YadA C-terminal domain minibinder: mutant series

The target is the YadA C-terminal domain-containing protein from Escherichia coli, and the binder is a 68-residue minibinder.

Target sequence: KSLGDSSALNNHFDSLKNEVEDNRKEANAGTASAIAIASQPQVKTGDLMMVSAGAGTFNGESAVSVGTSFNAGTHTVLKAGISADTQSDFGAGVGVGYSF

Starting binder sequence: SPPPILSPEEVEQAVEIAKRILRIHKKIVSPEQVEMLADAFAEQLGALGNLSPEEVEELRRELRRVIN

Computed backbone of the complex, before any changes:
């Protein structure tokens, strides 16, 4: 095994390490996005709809979100939200709830 | 057998609200994301309304049409 082979292995290790770190940042930003969406208030009973916003942070990454929620009759709520995070990734989600 | 959580009328009402939500958000997100959101709504409403798999598939197609 030559010194040249050792240098090539170190370069591959550094490249893989950087990729792992980048993946970790993106995962943390995605978590912040989920927190931002989860933090949005929901339409009140008796109102038609709500436009809402949220923000989240997780392990050095952050996200903001906006969304809407609607009452569908007296027991059902539908909602949607979108997020943007510090890794420039976008998320979206929807939900349906029924209250007894 | 127990009744569904959402009656057929409540499912119809919820579908119209879901379409409104999807129309609002399609201006902000990609068509692929709108499809995924439409599919999620169809599955959620299908579960709450005890819809058959065939009915859920029809609902999925209906909600996806919002893209066009």
């Amino acid at each position: 095994k030559s010194l040249g082979d050792s240098s090539a292995l170190n370069n591959h290790f550094d490249s893989l390490k950087n990729e792992v770190e980048d993946n970790r940042k993106e995962a943390n930003a995605g978590t912040a996005s989920a927190i931002a969406i989860a933090s949005q208030p929901q339409v009140k009973t008796g109102d038609l709809m709500m436009v809402s916003a949220g923000a989240g942070t997780f392990n050095g990454e952050s996200a903001v979100s906006v969304g809407t929620s609607f009452n569908a009759g007296t027991h059902t709520v539908l909602k949607a939200g979108i997020s943007a995070d510090t890794q420039s990734d976008f998320g979206a989600g929807v939900g349906v709830g029924y209250s007894f | 057998s127990p009744p569904p959580i959402l009656s057929p009328e409540e499912v119809e009402q919820a579908v119209e609200i879901a379409k409104r939500i999807l129309r609002i958000h399609k201006k902000i997100v990609s068509p692929e994301q709108v499809e995924m959101l439409a599919d999620a709504f169809a599955e959620q409403l299908g579960a709450l309304g005890n819809l058959s798999p065939e009915e859920v598939e029809e609902l999925r197609r209906e909600l996806r049409r919002v893209i066009n």

All structures and effects here were computed, the effects from interface scores; nothing was measured by experiment.

1. Flag on Q33→T: possible affinity gain, of plain size. Q33 sat on the binder's helix 2 and made only marginal contact with the target's F90. In the model, T33 was no better engaged, just grazing A92 of the target. The clearer change was at binder Q44, further along the same helix, which now also packed against the target's V94. Threonine is smaller than glutamine, but the contacts at position 33 are too thin to explain the gain by themselves. T33 was kept in the working design.

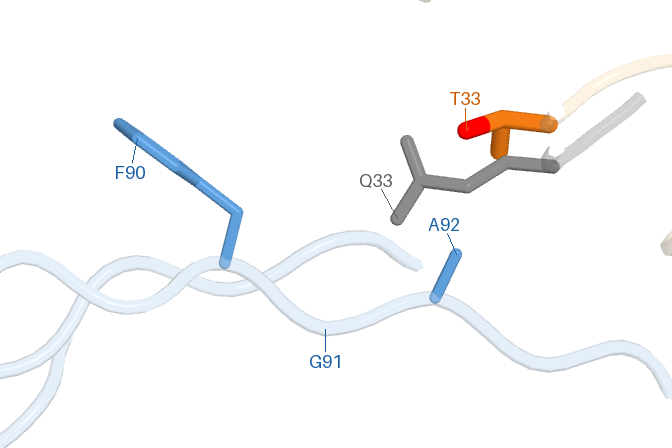
Close-up of Q33→T with target residues F90, G91 and A92. Dashes in these pictures mark polar contacts in a single prediction; some don't hold up in repeat predictions, and the text doesn't count them.

2. L37→A/A40→V was evaluated for its effect on binding to the target, and the predicted call was strongly unfavorable. Both residues are on binder helix 2. L37 packed against the target's A92, G93 and V94, while A40 made slight contact with V94. With both substitutions, the model no longer placed the binder reliably, so there are no new contacts to compare. Alanine is much smaller than leucine, and the lost greasy surface at position 37 may have mattered most, but the two substitutions were not separated. The working design kept L37 and A40.

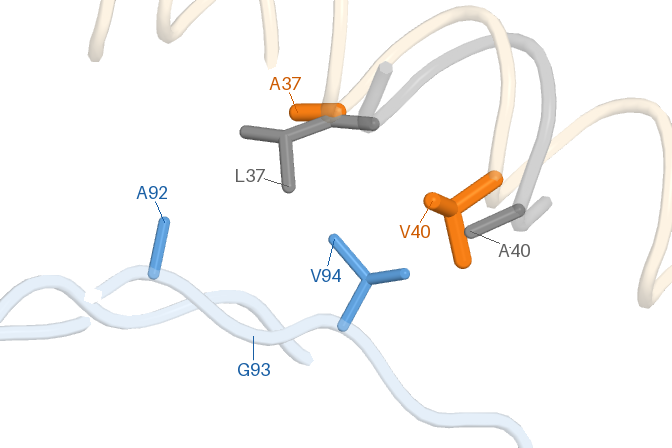
Close-up of L37→A/A40→V with target residues A92, G93 and V94.

3. After A18→K/I21→P, the binder was expected to show a large loss in affinity relative to the working design. Both positions lie on binder helix 1. A18 made a light contact with the target's L78, and I21 packed against F70 and L78. The mutant had no dependable predicted placement on the target. Proline is a poor fit inside a helix, so I21→P probably disturbed helix 1 itself; A18→K also brought a charge close to a greasy residue, and its share is unknown. Neither substitution was carried forward.

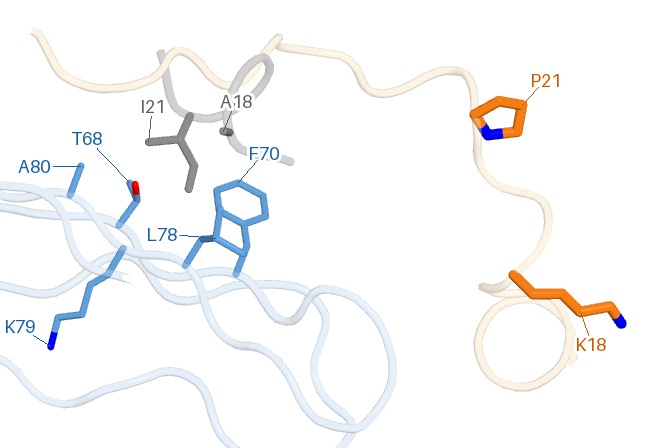
Close-up of A18→K/I21→P, laid onto the earlier design's pose, with target residues T68, F70, L78, K79 and A80.

4. Flag on L6→I: possible affinity loss, of plain size. L6 is in the loop before binder helix 1, where it packed against the target's Y98. I6 kept that contact in the model. The recorded difference was elsewhere: binder Q44 no longer packed against V94. Leucine and isoleucine are equally greasy and the same size, so the contacts at position 6 give no clear reason for the drop. L6 stayed in the working design.

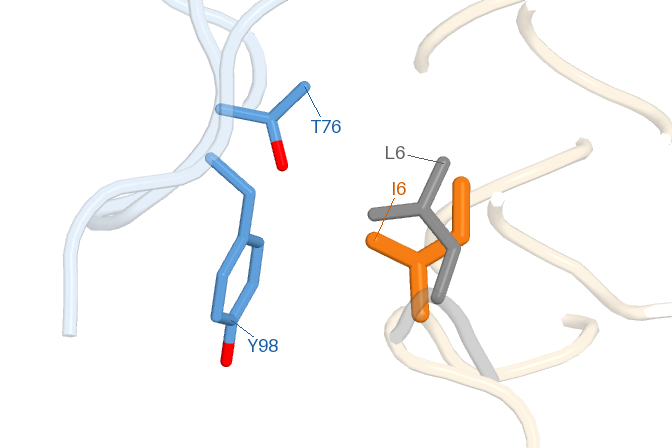
Close-up of L6→I with target residues T76 and Y98.

5. Q44→R was evaluated for its effect on binding to the target, and the predicted call was unfavorable. The Q44 side chain, on binder helix 2, hydrogen-bonded to the target's backbone at V94 and V96 and packed against V94, G95 and V96. R44 kept only the packing on V96. Arginine is longer and charged, and the loss of those hydrogen bonds is a likely reason for the weaker prediction. Q44 was retained.

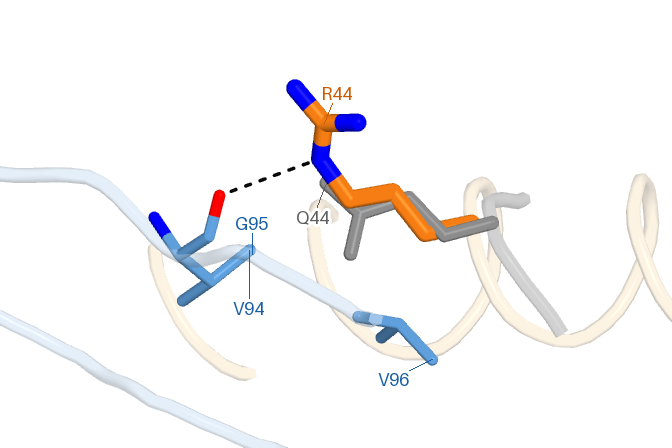
Close-up of Q44→R with target residues V94, G95 and V96.

6. After A14→L, the binder was expected to show a large loss in affinity relative to the working design. A14 is on binder helix 1 and packed against the target's L78. Leucine is also greasy, so polarity is not the issue, yet the mutant could not be placed with any confidence. The likelier problem is size: there may be little spare room between the helix and the target here. A14 was left as it was.

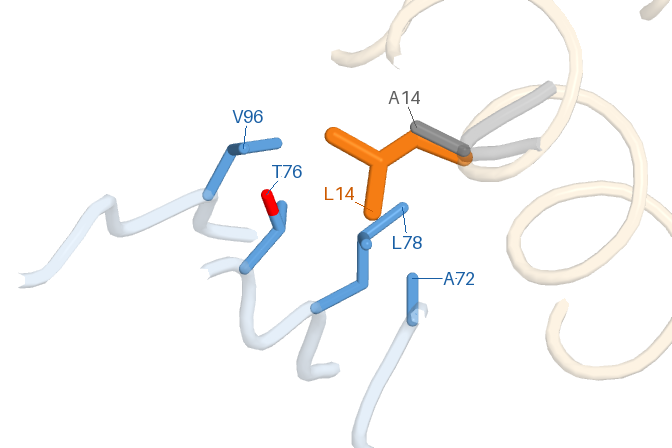
Close-up of A14→L, laid onto the earlier design's pose, with target residues A72, T76, L78 and V96.

7. Flag on E10→Q/A14→I: possible affinity loss, and a large one. On binder helix 1, E10 made slight contact with the target's Y98, and A14 packed against L78. The model gave no trustworthy position for this mutant. Isoleucine, like leucine in the previous mutant, is much bulkier than alanine, which fits the idea of a tight spot at position 14. E10→Q removed a negative charge at the same time, and its own effect cannot be read from this pair. The working design did not change.

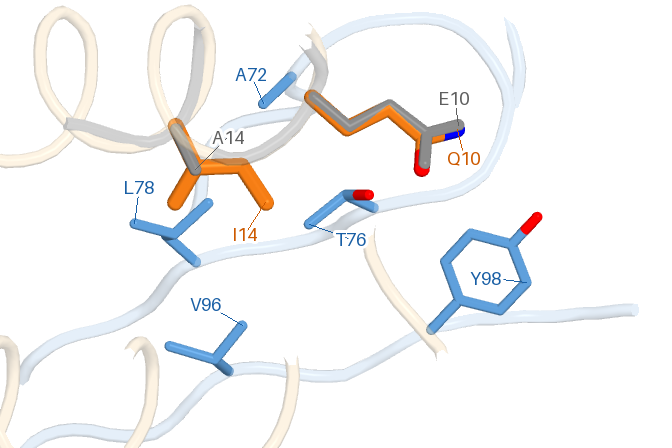
Close-up of E10→Q/A14→I, laid onto the earlier design's pose, with target residues A72, T76, L78, V96 and Y98.

8. L6→Y/L48→E was evaluated for its effect on binding to the target, and the predicted call was strongly unfavorable. L6, in the binder's first loop, packed against the target's Y98; L48, on helix 2, packed against V96. Confidence in the docked arrangement was lost with the double substitution. A charged glutamate facing greasy V96 is a plausible cause, though L6→Y changed size and polarity as well and was not tested alone. Both leucines stayed.

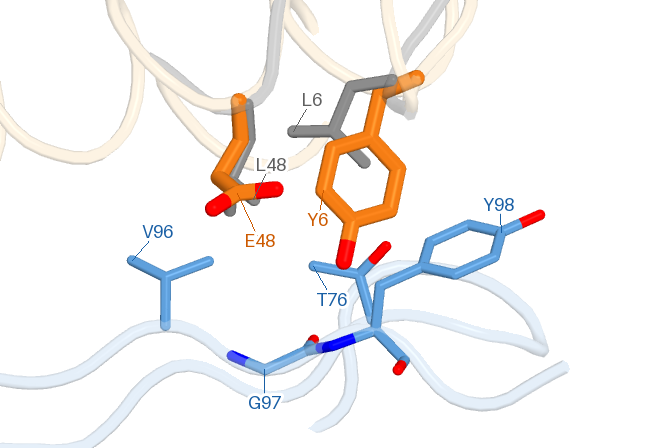
Close-up of L6→Y/L48→E, laid onto the earlier design's pose, with target residues T76, V96, G97 and Y98.

9. After R20→E/I21→M, the binder was expected to show a large loss in affinity relative to the working design. These neighbors on binder helix 1 both met the target's F70, and I21 also packed against L78. The mutant had no convincing predicted complex. Methionine is still greasy, whereas R20→E reversed a charge, so the latter may be the harsher change; the pair alone cannot settle it. R20 and I21 were kept.

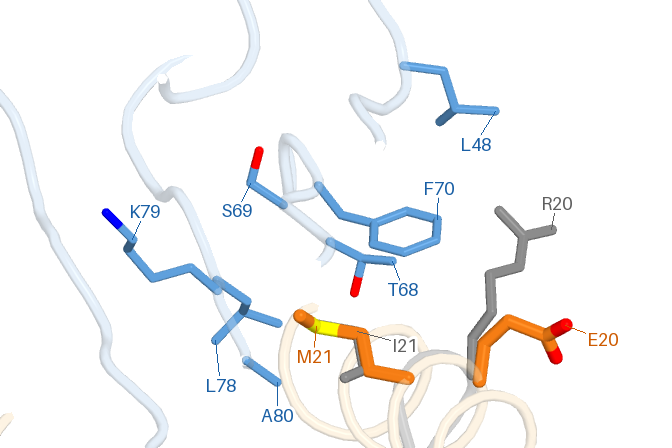
Close-up of R20→E/I21→M with target residues L48, T68, S69, F70, L78, K79 and A80.

10. Flag on R20→G: possible affinity loss, again large. This substitution was made alone. R20 had packed against the target's F70, and glycine has no side chain with which to replace that contact. The predicted complex became unreliable. Glycine also tends to loosen helices, so the damage may come from the missing side chain, a less stable helix 1, or both. R20 remained in the working design.

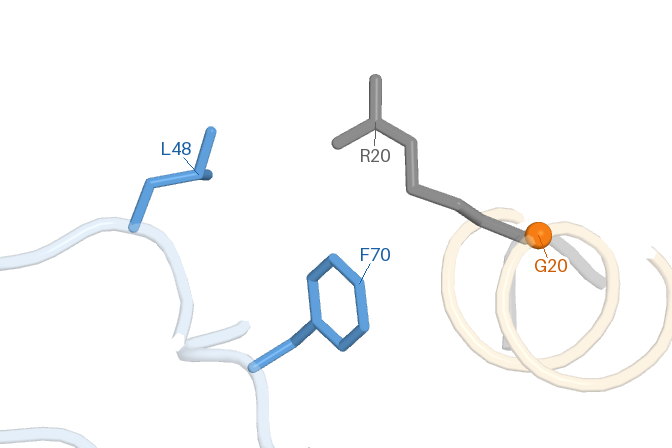
Close-up of R20→G with target residues L48 and F70.

11. A14→L/R20→K was evaluated for its effect on binding to the target, and the predicted call was strongly unfavorable. A14 packed against the target's L78 and R20 against F70, both from binder helix 1. No firm placement came out of the model. A14→L had already given a large predicted loss by itself, so it may be enough to account for this one. Lysine keeps arginine's positive charge, but whether it would be tolerated at position 20 remains open. Neither substitution was adopted.

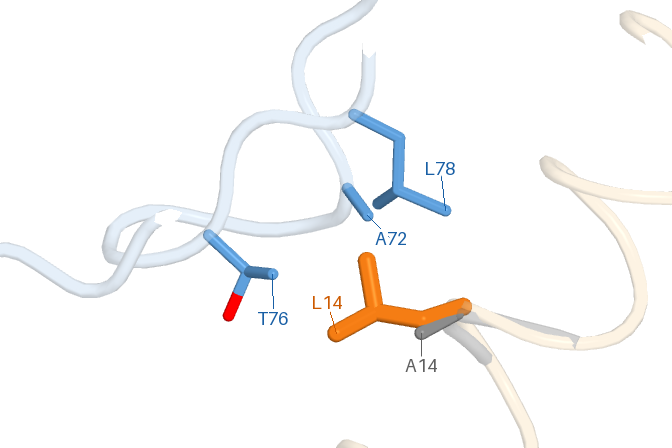
Close-up of A14→L/R20→K, with A14→L laid onto the earlier design's pose and target residues A72, T76 and L78.

12. After E10→G, the binder was expected to show a large loss in affinity relative to the working design. E10, on binder helix 1, had only a marginal contact with the target's Y98. The mutant nevertheless lost its confident placement. So slight a contact hardly explains so large an effect; glycine's tendency to weaken helices is a more likely reason. E10 was kept.

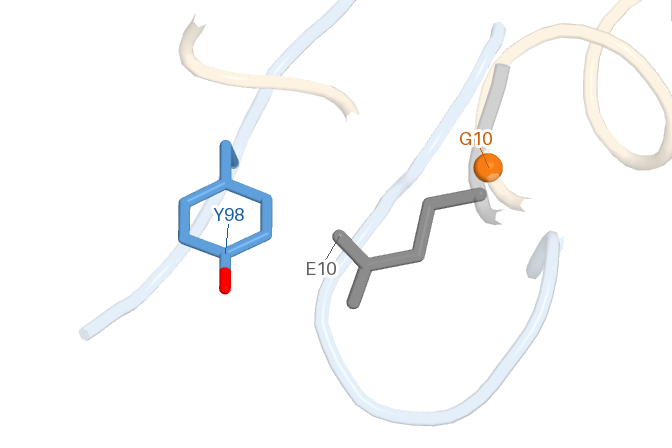
Close-up of E10→G with target residue Y98.

13. Flag on L6→I/H25→Y: possible affinity gain, of plain size. I6 packed against the target's Y98, as L6 had. On binder helix 1, H25 had packed against T68 and A80. The Y25 side chain hydrogen-bonded to the backbone of both residues and to the side chain of T68, and packed against A80, G81 and I82. Contacts from binder I28 and V29 to I82 were lost. L6→I alone had been predicted to weaken this same working design, so the gain points to H25→Y, whose larger aromatic ring and hydroxyl offer both packing and hydrogen bonding. Both substitutions entered the working design.

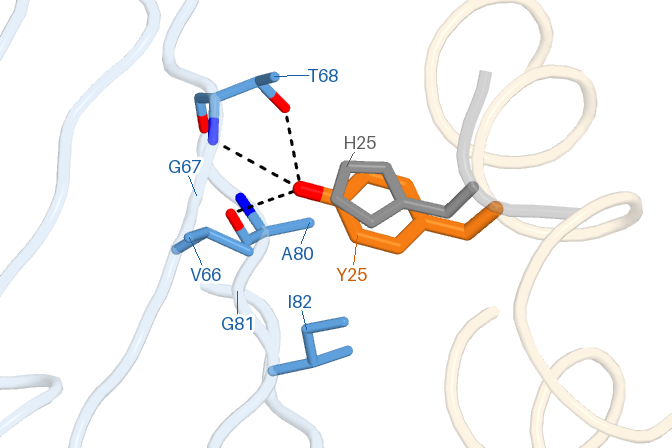
Close-up of H25→Y with target residues V66, G67, T68, A80, G81 and I82.

14. V11→F was evaluated for its effect on binding to the target, and the predicted call was favorable. Position 11, on binder helix 1, had no steady contact with the target before or after. The changes were around it: E10 now packed against the target's H75, the Q13 side chain hydrogen-bonded to the backbone of G73, and L48 moved its packing from V96 to Y98. The packing of A14 on L78 was lost. Phenylalanine is larger than valine and may have acted indirectly, within the binder, but the contacts do not prove it. F11 was carried forward.

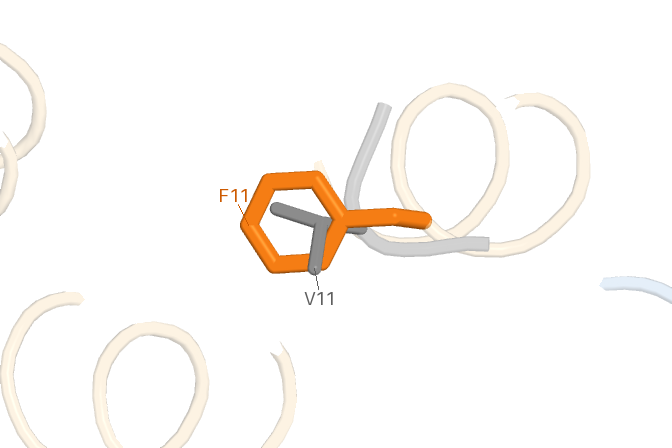
Close-up of V11→F, with no target residue close enough to be drawn.

15. After I5→M, the binder was expected to show about parity in affinity with the working design. I5, in the binder's first loop, packed against the target's Y98. M5 kept that packing, added F100, and made a hydrogen bond from its own backbone to Y98. Both side chains are greasy and of similar size, which fits the small effect, although the extra contacts brought no predicted benefit. The working design retained I5.

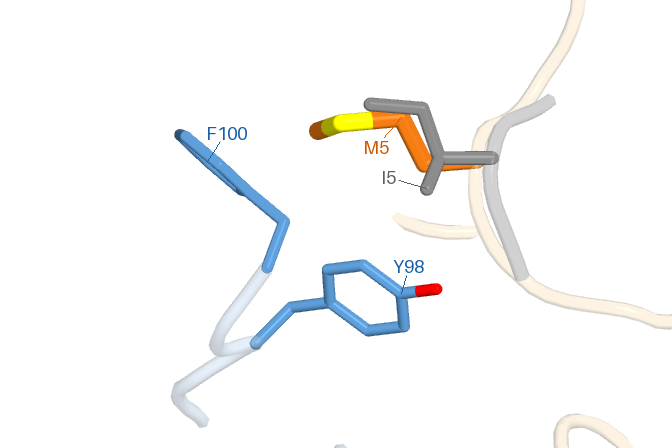
Close-up of I5→M with target residues Y98 and F100.

16. Flag on Y25→L/Q44→V: possible affinity loss, and a large one. Y25 hydrogen-bonded to T68 and to the backbone of T68 and A80, and packed against A80, G81 and I82. Q44 hydrogen-bonded to the backbone of V94 and V96 and packed against V94, G95 and V96. The double mutant had no reliable predicted placement. Neither leucine nor valine has a side chain that can hydrogen-bond, so both sets of bonds were given up at once, and the shares cannot be divided. Y25 and Q44 stayed.

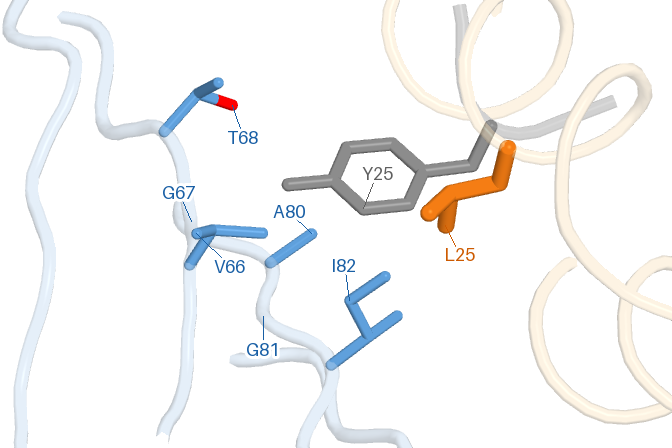
Close-up of Y25→L with target residues V66, G67, T68, A80, G81 and I82.

17. A42→V/Q44→R was evaluated for its effect on binding to the target, and the predicted call was favorable. A42, on binder helix 2, had no steady contact with the target, and neither did V42. R44 kept packing on V96 but lost Q44's hydrogen bonds and its packing on V94 and G95, while binder E10 gained packing on A72. Q44→R alone had looked unfavorable in an earlier working design. The difference could come from A42→V or from the substitutions made since, and the contacts do not say which. Both were adopted.

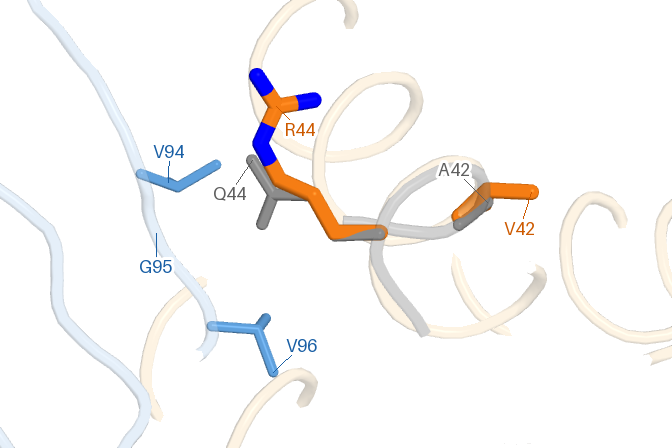
Close-up of A42→V/Q44→R with target residues V94, G95 and V96.

The best design overall was this last mutant, with L6→I, V11→F, H25→Y, Q33→T, A42→V and Q44→R relative to the start. Its predicted affinity was far better than that of the starting binder, and its modelled interface was confident.

Final binder sequence: SPPPIISPEEFEQAVEIAKRILRIYKKIVSPETVEMLADAFVERLGALGNLSPEEVEELRRELRRVIN

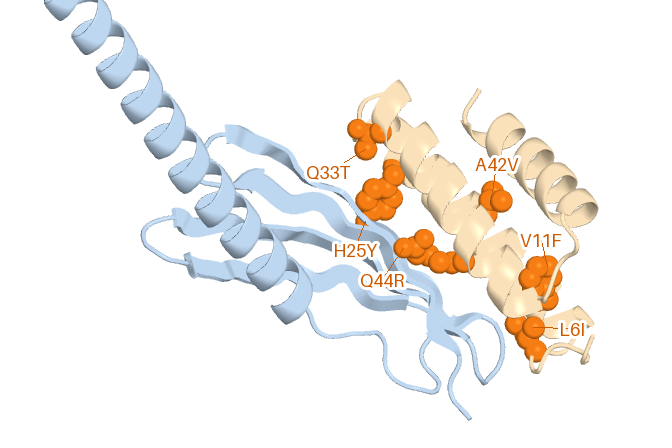
The whole final complex, with the target in pale blue, the binder in pale orange and the side chains that differ from the start as orange spheres.

What this target wants from a binder, as far as the predictions go, is a mostly greasy surface with a few well-placed polar groups. On helix 1, I17 and I21 pack against the target's F70 and L78. On helix 2, L37 covers A92, G93 and V94, F41 reaches L78, V94 and V96, L45 meets V96, and L48 meets Y98. The predictions favor keeping these side chains large and greasy, though I17, F41 and L45 were never varied, and the losses at 21, 37 and 48 all came from paired substitutions. At position 5, isoleucine and methionine were about equal against Y98.

Position 25 favors tyrosine, which combines packing with hydrogen bonds to T68 and A80. Position 14 favors a small residue: leucine failed alone, and both larger residues failed in pairs. Glycine is best avoided at positions 10 and 20. In the final model E10 is well used, packing against A72, G73, H75 and T76 and hydrogen-bonding around H75 and T76. Proline within helix 1 also looks risky, on the evidence of one double mutant.

Position 44 depends on its surroundings: glutamine was favored over arginine at first, but arginine was accepted later alongside A42→V. Finally, F11 shows that a residue without steady target contact can still change the prediction, so positions behind the interface are worth testing too.